The surface that the binder covered on its target, an IPExxxVDY family protein from Bacteroidota, was built around the exposed edge of a β-strand. On one side lay a helix bearing aliphatic side chains and an arginine. On the other, a loop and the neighbouring strands presented a phenylalanine, a histidine, a methionine and an aspartate.

The target had this sequence: MKLKIDNELLAEEFFEDTLLLGIMASLESHQFVWQVNQSLRFDFRINNEIEIQLTKKNRNYFFSVFEFQEPHKALCYYLYKNQYDGEYLLPEFKHLDYLWLIKGDLPSKEDELALINDIRSLPAVQLVIELNNEKIKNKQHLIL

The starting design, a minibinder of 74 residues, had this one: NKEEEEEERKSLERLIERLEELKEVAESYRLYIRVRTPDGYVDFTVAVKDDKELDALLEKLREALKEVEERLKQ

The two are predicted to dock like this:
Amino acid sequence: MKLKIDNELLAEEFFEDTLLLGIMASLESHQFVWQVNQSLRFDFRINNEIEIQLTKKNRNYFFSVFEFQEPHKALCYYLYKNQYDGEYLLPEFKHLDYLWLIKGDLPSKEDELALINDIRSLPAVQLVIELNNEKIKNKQHLIL
Amino acid sequence: NKEEEEEERKSLERLIERLEELKEVAESYRLYIRVRTPDGYVDFTVAVKDDKELDALLEKLREALKEVEERLKQ
């Protein structure tokens, strides 16, 4: 009971200043991140100090996270591959290939839409979905 | 041309399949979809409020797929 309440409070605090996008893109993560950086002028890098561990059926799964901190803004972007070695960060969205978390001083609606259109313009991208993190069952898997 | 119409067909099939898997999540969200066509692409922006709206979107996409498939037979 108490551990569960603490996790819910932690998740609520983490997601308070966030926007979450889901992306369908038929491209390997290294190529996808390279396209994002090249075409949209981001500088996503893998952060070796960030690793999400999930344990399922006595197996451990380790998910790396790509990160880009906006220069001169309190705004950070995180890019997660939703699947690793047969397991999912968000199993309820197994057909979303990537999750793009925006955290901090969030963009205006106009700037958010511009970003979504930029992502949608990438050749491998077919769908961008704006997710409601309050309704995501396994959102605690994204907490950094 | 036929190569571009085949790409449209494949794109629609893939999108329909993945949206059908999303039906298991009954929540409101916005979809920003790009479907490739011979003339470039067609963008869809859909506010989905419940399963009925997602089903309506899927029916539109299935109709579009059928039209592309019929054009490919000619």

The binder's first strand paired with the target's edge from Gln126 to Glu130. Its first helix lay across target Met24, Phe93, His95 and Asp97, while its second strand met target Arg120. Every structure and binding outcome described here came from computation rather than experiment. Each variant was made from the best design so far, called the template, and its mutations were carried forward only if it ranked higher.

As a result of Glu17Arg, predicted affinity toward the target was neither gained nor lost. Neither side chain at this position in the binder's first helix made steady contact with the target, which probably explained why a reversal of charge was tolerated. Binder Leu31 lost touch with target Leu127 at no evident cost.

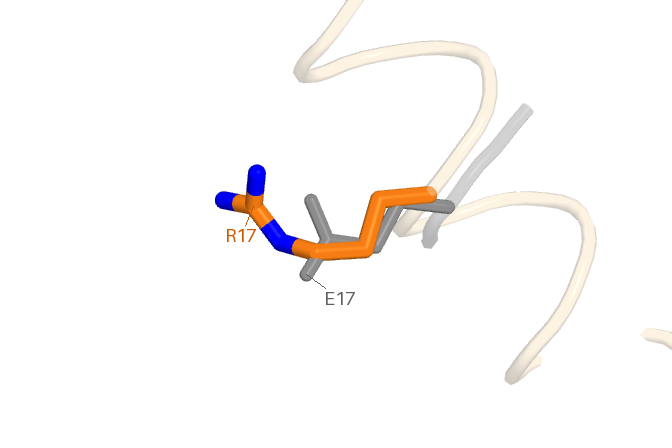
Glu17Arg is shown with the old side chain in gray and the new in orange; target residues, blue in other close-ups, are too distant to be drawn. Each close-up shows one of several predicted models, with close polar atoms joined by dashes; the description keeps to bonds found in a majority of the models.

The variant combining Leu12Gln, Arg18Val and Arg34Met was compared with the template, and its predicted binding was judged worse. It could not be placed reliably on the target. In the template, helix residue Arg18 had rested against target Met24 and His95 and formed a salt bridge with Asp97, while strand residue Arg34 had lain against target Arg120 and Ser121. Leu12 had made no steady contact, so the arginines were the likelier losses, although the effects could not be separated.

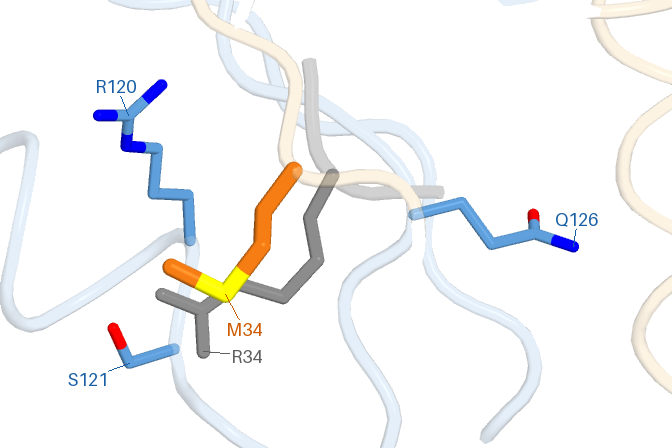
Arg34Met is shown with target Arg120, Ser121 and Gln126.

When Glu21Asp was set against the template, the advantage in predicted binding went to the variant. Glutamate at this helix position had simply leaned on target His95. Aspartate kept that contact and added a hydrogen bond, although binder Ile33 parted from target Leu127. Being one methylene shorter, it plausibly held the same charge at a better distance from the histidine, with less flexibility to surrender. This variant became the template.

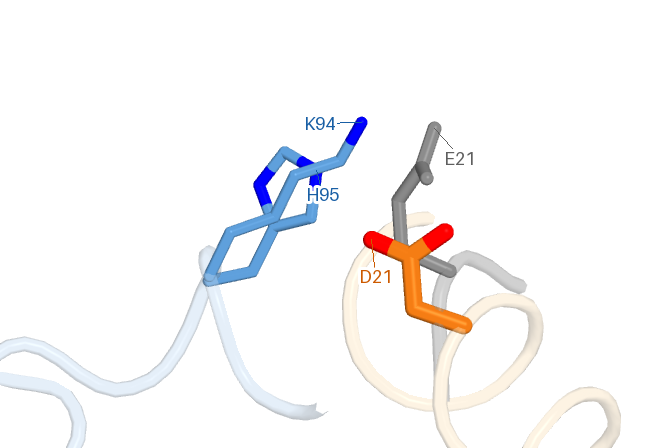
Glu21Asp is shown with target Lys94 and His95.

With Arg34Trp in the binder, the complex was expected to form far less readily. Besides touching target Arg120 and Ser121, the arginine had contributed to the strand pairing through a main-chain hydrogen bond with target Gln126. No dependable bound arrangement emerged for the variant. A broad, rigid indole may have been unable to fit where a slender, flexible chain had lain.

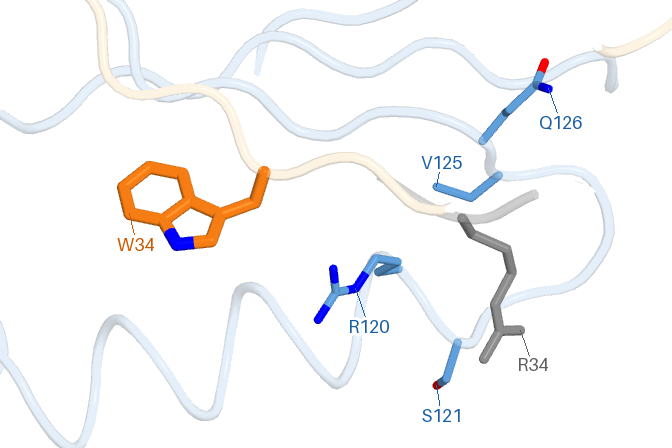
Arg34Trp, laid onto the template's pose, is shown with target Arg120, Ser121, Val125 and Gln126.

Once Tyr32Met was made, the binder was predicted to grip the target far more loosely than the template did. Tyr32, in the middle of the paired strand, had bonded through its backbone to target Val128 and set its ring among Leu113, Ile116, Arg120 and Val128. The variant's position on the target was left uncertain. Hydrophobic character alone seemed insufficient here, since methionine lacks the flat, rigid face of an aromatic ring.

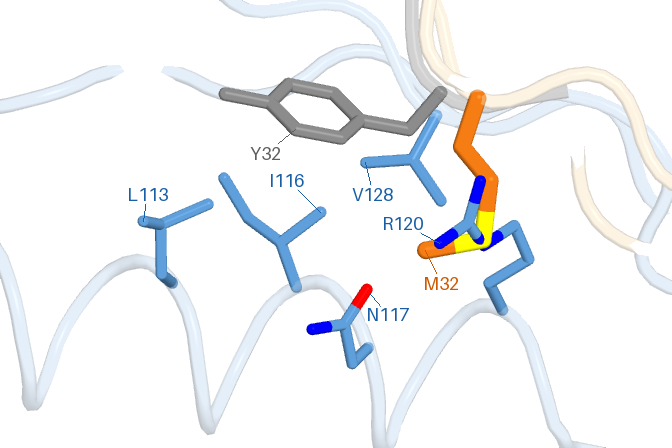
Tyr32Met, laid onto the template's pose, is shown with target Leu113, Ile116, Arg120 and Val128.

Glu17Gln brought neither a gain nor a loss of computed affinity. The amide, like the acid, found no lasting partner on the target. Contacts shifted elsewhere, with binder Tyr29 reaching target Leu131 and binder Glu27 leaving target Lys135, among others, but the template stood.

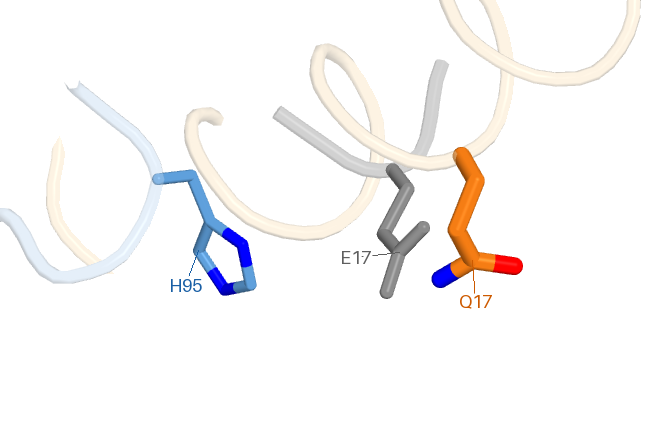
Glu17Gln is shown with target His95.

The Leu22Met variant was weighed against the template, and its modelled binding was judged better. Leucine had projected from the helix onto target Phe93 and Ile129, whereas methionine lay against His95. Binder Glu27 gained a hydrogen bond to target Asn132, and binder Val25 drew away from target Phe93. An unbranched nonpolar chain may have adapted more easily to the target's loop, though these exchanges did not clearly explain the gain. Met22 was carried forward with Asp21.

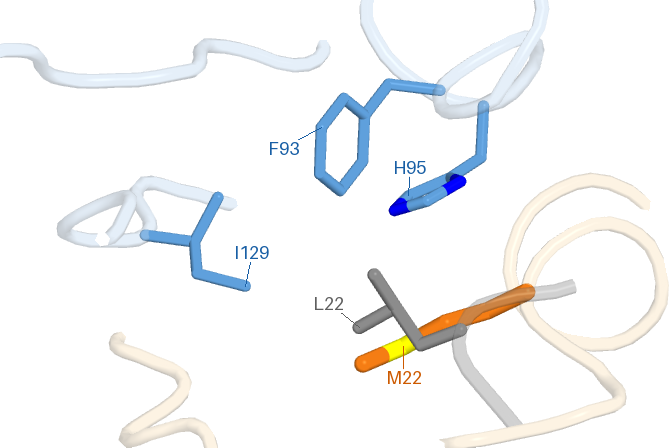
Leu22Met is shown with target Phe93, His95 and Ile129.

Between Arg18Lys and the template, the predicted advantage lay with the template. Lysine preserved the packing against target Met24 and His95 and the salt bridge with Asp97, but lost the hydrogen bond to the His95 backbone. Positive charge was therefore apparently only part of arginine's contribution. Its flat guanidinium group offers a packing face and a spread of hydrogen-bond donors that an ammonium group cannot match.

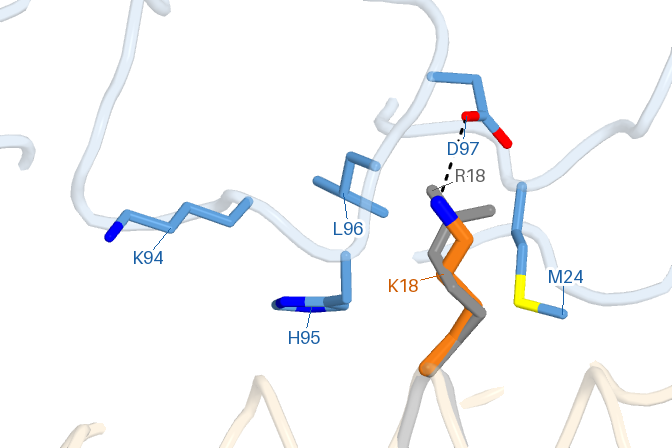
Arg18Lys is shown with target Met24, His95 and Asp97.

When the binder underwent Glu27Gln, its complex was predicted to form less readily. This residue, in the loop between helix and strand, still touched target Lys135 but no longer hydrogen-bonded to Asn132. Removing its charge may also have weakened an attraction to that lysine. Renewed contact between binder Val25 and target Phe93 did not compensate.

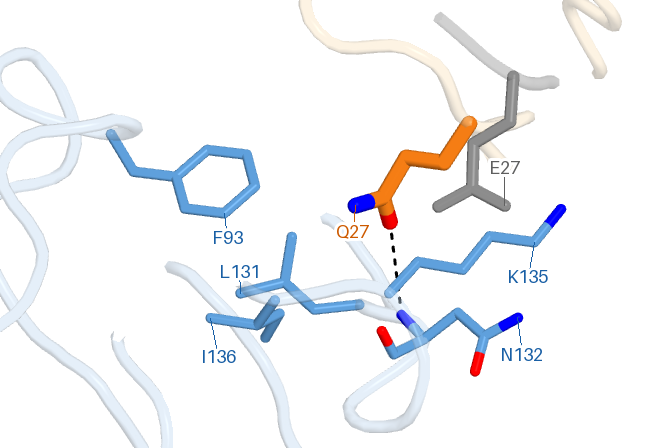
Glu27Gln is shown with target Phe93, Asn132 and Lys135.

With Arg18His in place, the binder was expected to hold the target about as tightly as the template, which was retained. Histidine gave up the salt bridge with target Asp97 and the bond to the His95 backbone, but extended its packing from Met24 and His95 to Leu96 and Leu127. Among other shifts, binder Arg14 gained a hydrogen bond to target Gln126, while binder Glu27 lost its bond to target Asn132. Broader packing by another planar group seemed to offset the polar losses.

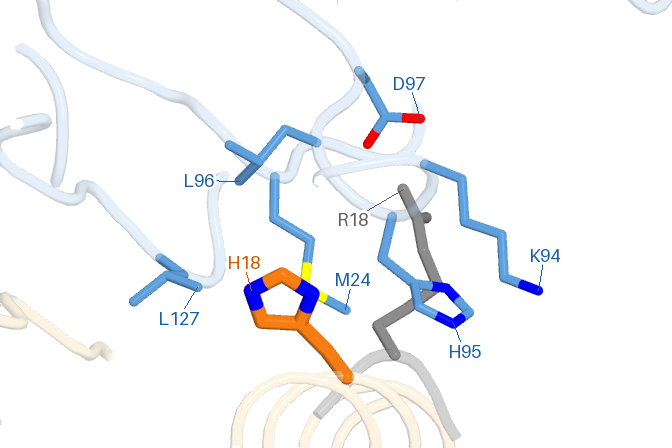
Arg18His is shown with target Met24, His95, Leu96, Asp97 and Leu127.

As a result of Met22Gln, a great deal of predicted affinity was lost. Glutamine lay against target His95 as methionine had, so the contacts offered no explanation. The two side chains are similar in length, and one possibility was the cost of stripping water from an amide that found no hydrogen-bond partner on the target.

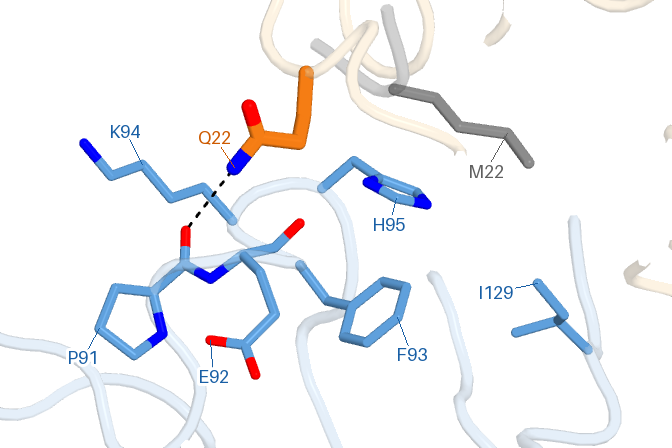
Met22Gln is shown with target Phe93, His95 and Ile129.

The variant carrying Ser11Arg, Leu12Thr and Arg18Lys, all in the first helix, was judged far worse than the template in predicted binding. Arg11 exchanged serine's side-chain hydrogen bond to target Gln126 for packing on that residue and a bond to the Pro123 backbone. Thr12 only grazed target Gln126, and Lys18 retained target Met24 while losing His95 and Asp97. Arg18Lys had been unfavorable alone, but the larger loss here could not be assigned to any one mutation.

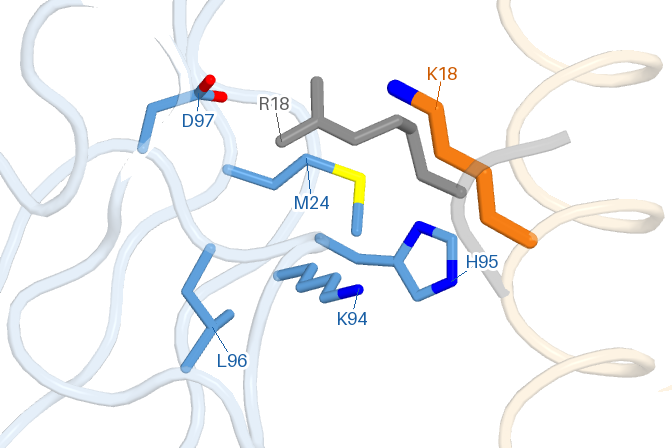
Arg18Lys is shown with target Met24, Lys94, His95 and Asp97.

When Ser11Arg, Tyr29His and Tyr32Phe together were set against the template, a large predicted advantage went to the variant. Arg11 lay along target Gln126 and hydrogen-bonded to the Val125 backbone, replacing serine's bonds to Gln126. In the binder's first strand, His29 kept tyrosine's contacts with target Phe93 and Ile129, added Leu131 and Asn132, and bonded to the Asn132 backbone. Phe32 reproduced every contact of Tyr32, suggesting that the hydroxyl was dispensable in that largely nonpolar site.

Elsewhere, binder Arg14 and Leu15 engaged target Gln126 and Leu127, respectively, while binder Glu27 lost its contacts and binder Arg34 its main-chain bond. The compact imidazole at position 29 may have suited the meeting of target strand and loop, but no mutation was isolated as the cause. All three entered the template.

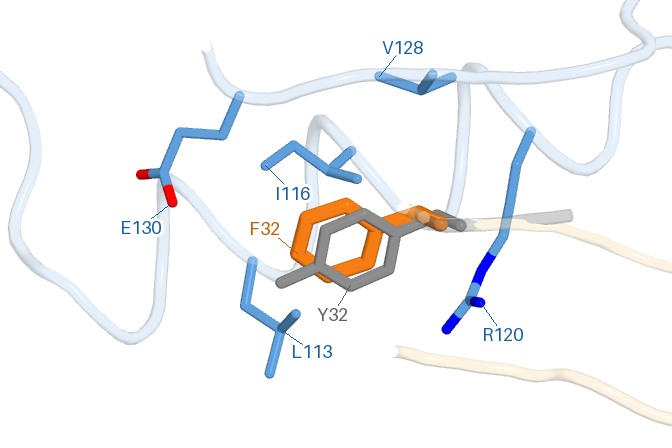
Tyr32Phe is shown with target Leu113, Ile116, Arg120 and Val128.

After Arg18Lys, Arg34Lys and Phe44Leu, the complex was expected to form far less readily. Lys18 still touched target Met24 and His95, but lacked arginine's salt bridge and hydrogen bond. Lys34 traded packing on target Ser121 for bonds to the backbone of Arg120 and Gln126. In the second strand, Leu44 merely brushed target Arg120, to which the Phe44 backbone had bonded. Binder Arg14 also released target Asp97 and Gln126, so the helix's polar network appeared to have come apart, though the share of each mutation was unknown.

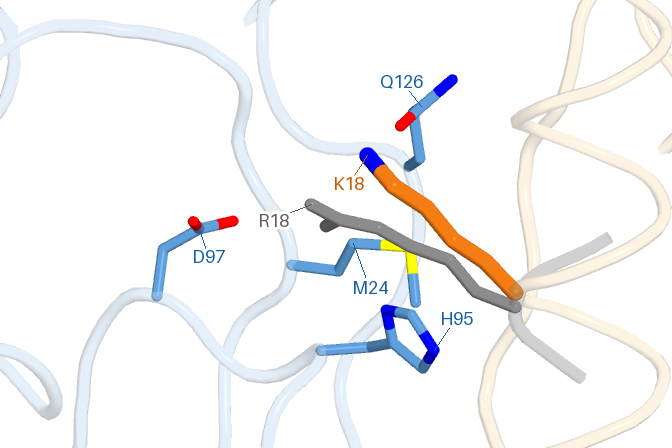
Arg18Lys is shown with target Met24, His95, Asp97 and Gln126.

Once Ser28Gly was made, the modelled grip was about as tight as the template's. Serine, at the start of the first strand, had rested on target Lys135, whereas glycine only skimmed Asn132 and Lys135. That packing evidently mattered little, and even the loss of the salt bridge from binder Arg14 to target Asp97 was tolerated. The template kept its serine.

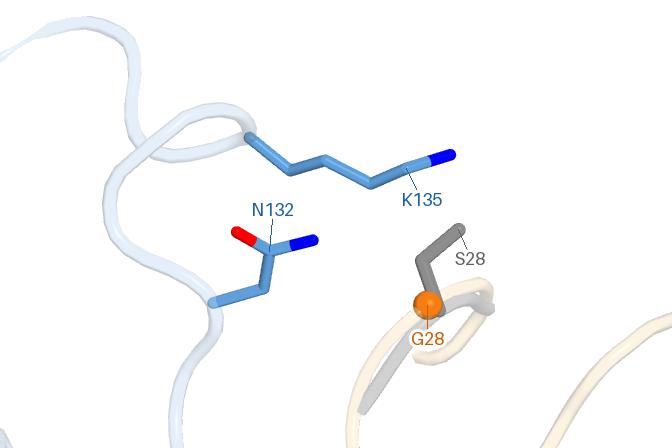
Ser28Gly is shown with target Asn132 and Lys135.

As a result of Glu8Gln, Ser28Gly and Arg34Lys, predicted affinity was lost. Helix position 8 had no steady contact before or after, Gly28 again scarcely met the target, and Lys34 stayed against target Ser121. Binder Arg14 let go of target Asp97 and Gln126, although binder Arg11 gained hydrogen bonds. Because Ser28Gly had been neutral alone, suspicion fell on Arg34Lys, even though it relieved a close approach of like charges with target Arg120. A combined effect remained possible.

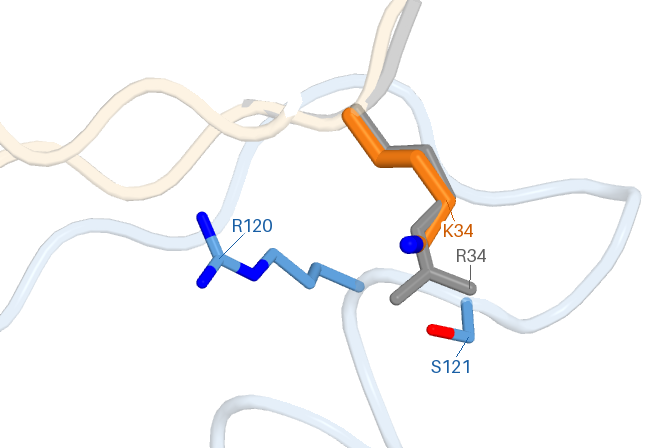
Arg34Lys is shown with target Arg120 and Ser121.

The Glu24Gln variant was compared with the template, and its computed binding was judged equivalent. Neither residue at this position late in the helix engaged the target steadily, so the charge presumably had little to contribute. The mutation was not kept.

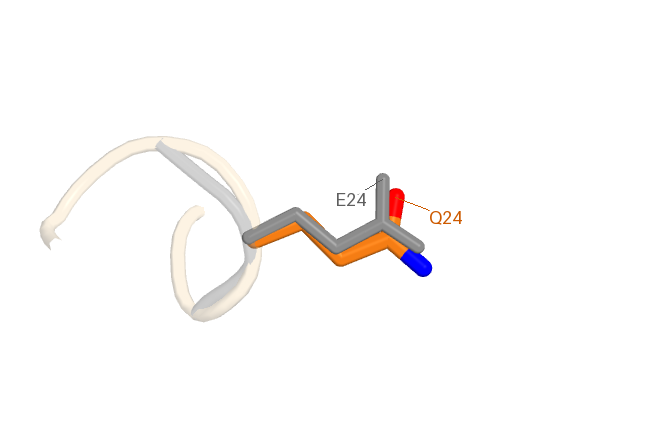
Glu24Gln is shown with no target residue near enough to be drawn.

The best design overall thus carried Ser11Arg, Glu21Asp, Leu22Met, Tyr29His and Tyr32Phe. It was predicted to bind far better than the starting design, and its interface was modelled with confidence.

Its sequence was: NKEEEEEERKRLERLIERLEDMKEVAESHRLFIRVRTPDGYVDFTVAVKDDKELDALLEKLREALKEVEERLKQ

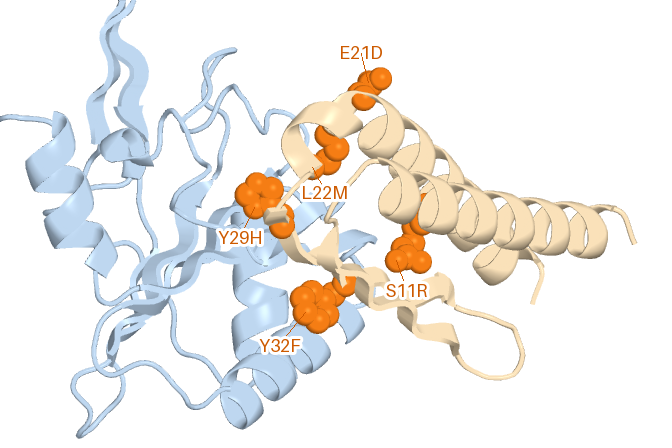
The whole final complex is shown with the target in pale blue, the binder in pale orange and the side chains that differ from the start as orange spheres.

Taken together, the predictions favored a binder strand paired with target Val128 and Glu130, with side chains packed to either side. Binder position 32 called for an aromatic ring against target Leu113, Ile116, Arg120 and Val128. Leu31 covered target Leu127 and Ile129, and histidine at position 29, tested only in combination, extended the interface to target Asn132. Arginine was best kept at binder position 34, since every variant that replaced it ranked lower. Nearby, binder Asp43 supplied a countercharge to target Arg120.

Along the binder's helix, the predictions favored a planar polar group at position 18, arginine or histidine, against target Met24 and His95. They preferred a short carboxylate at position 21 for target His95, and a flexible nonpolar chain at position 22 near target Phe93. Arginines at positions 11 and 14 met target Gln126 in the best design, while positions 17, 24 and 28 tolerated the mutations tried without benefit. The changes to avoid were lysine at 18, a polar amide at 22, loss of the ring at 32, tryptophan at 34 and, at least while the binder's loop touched the target, loss of the carboxylate at 27.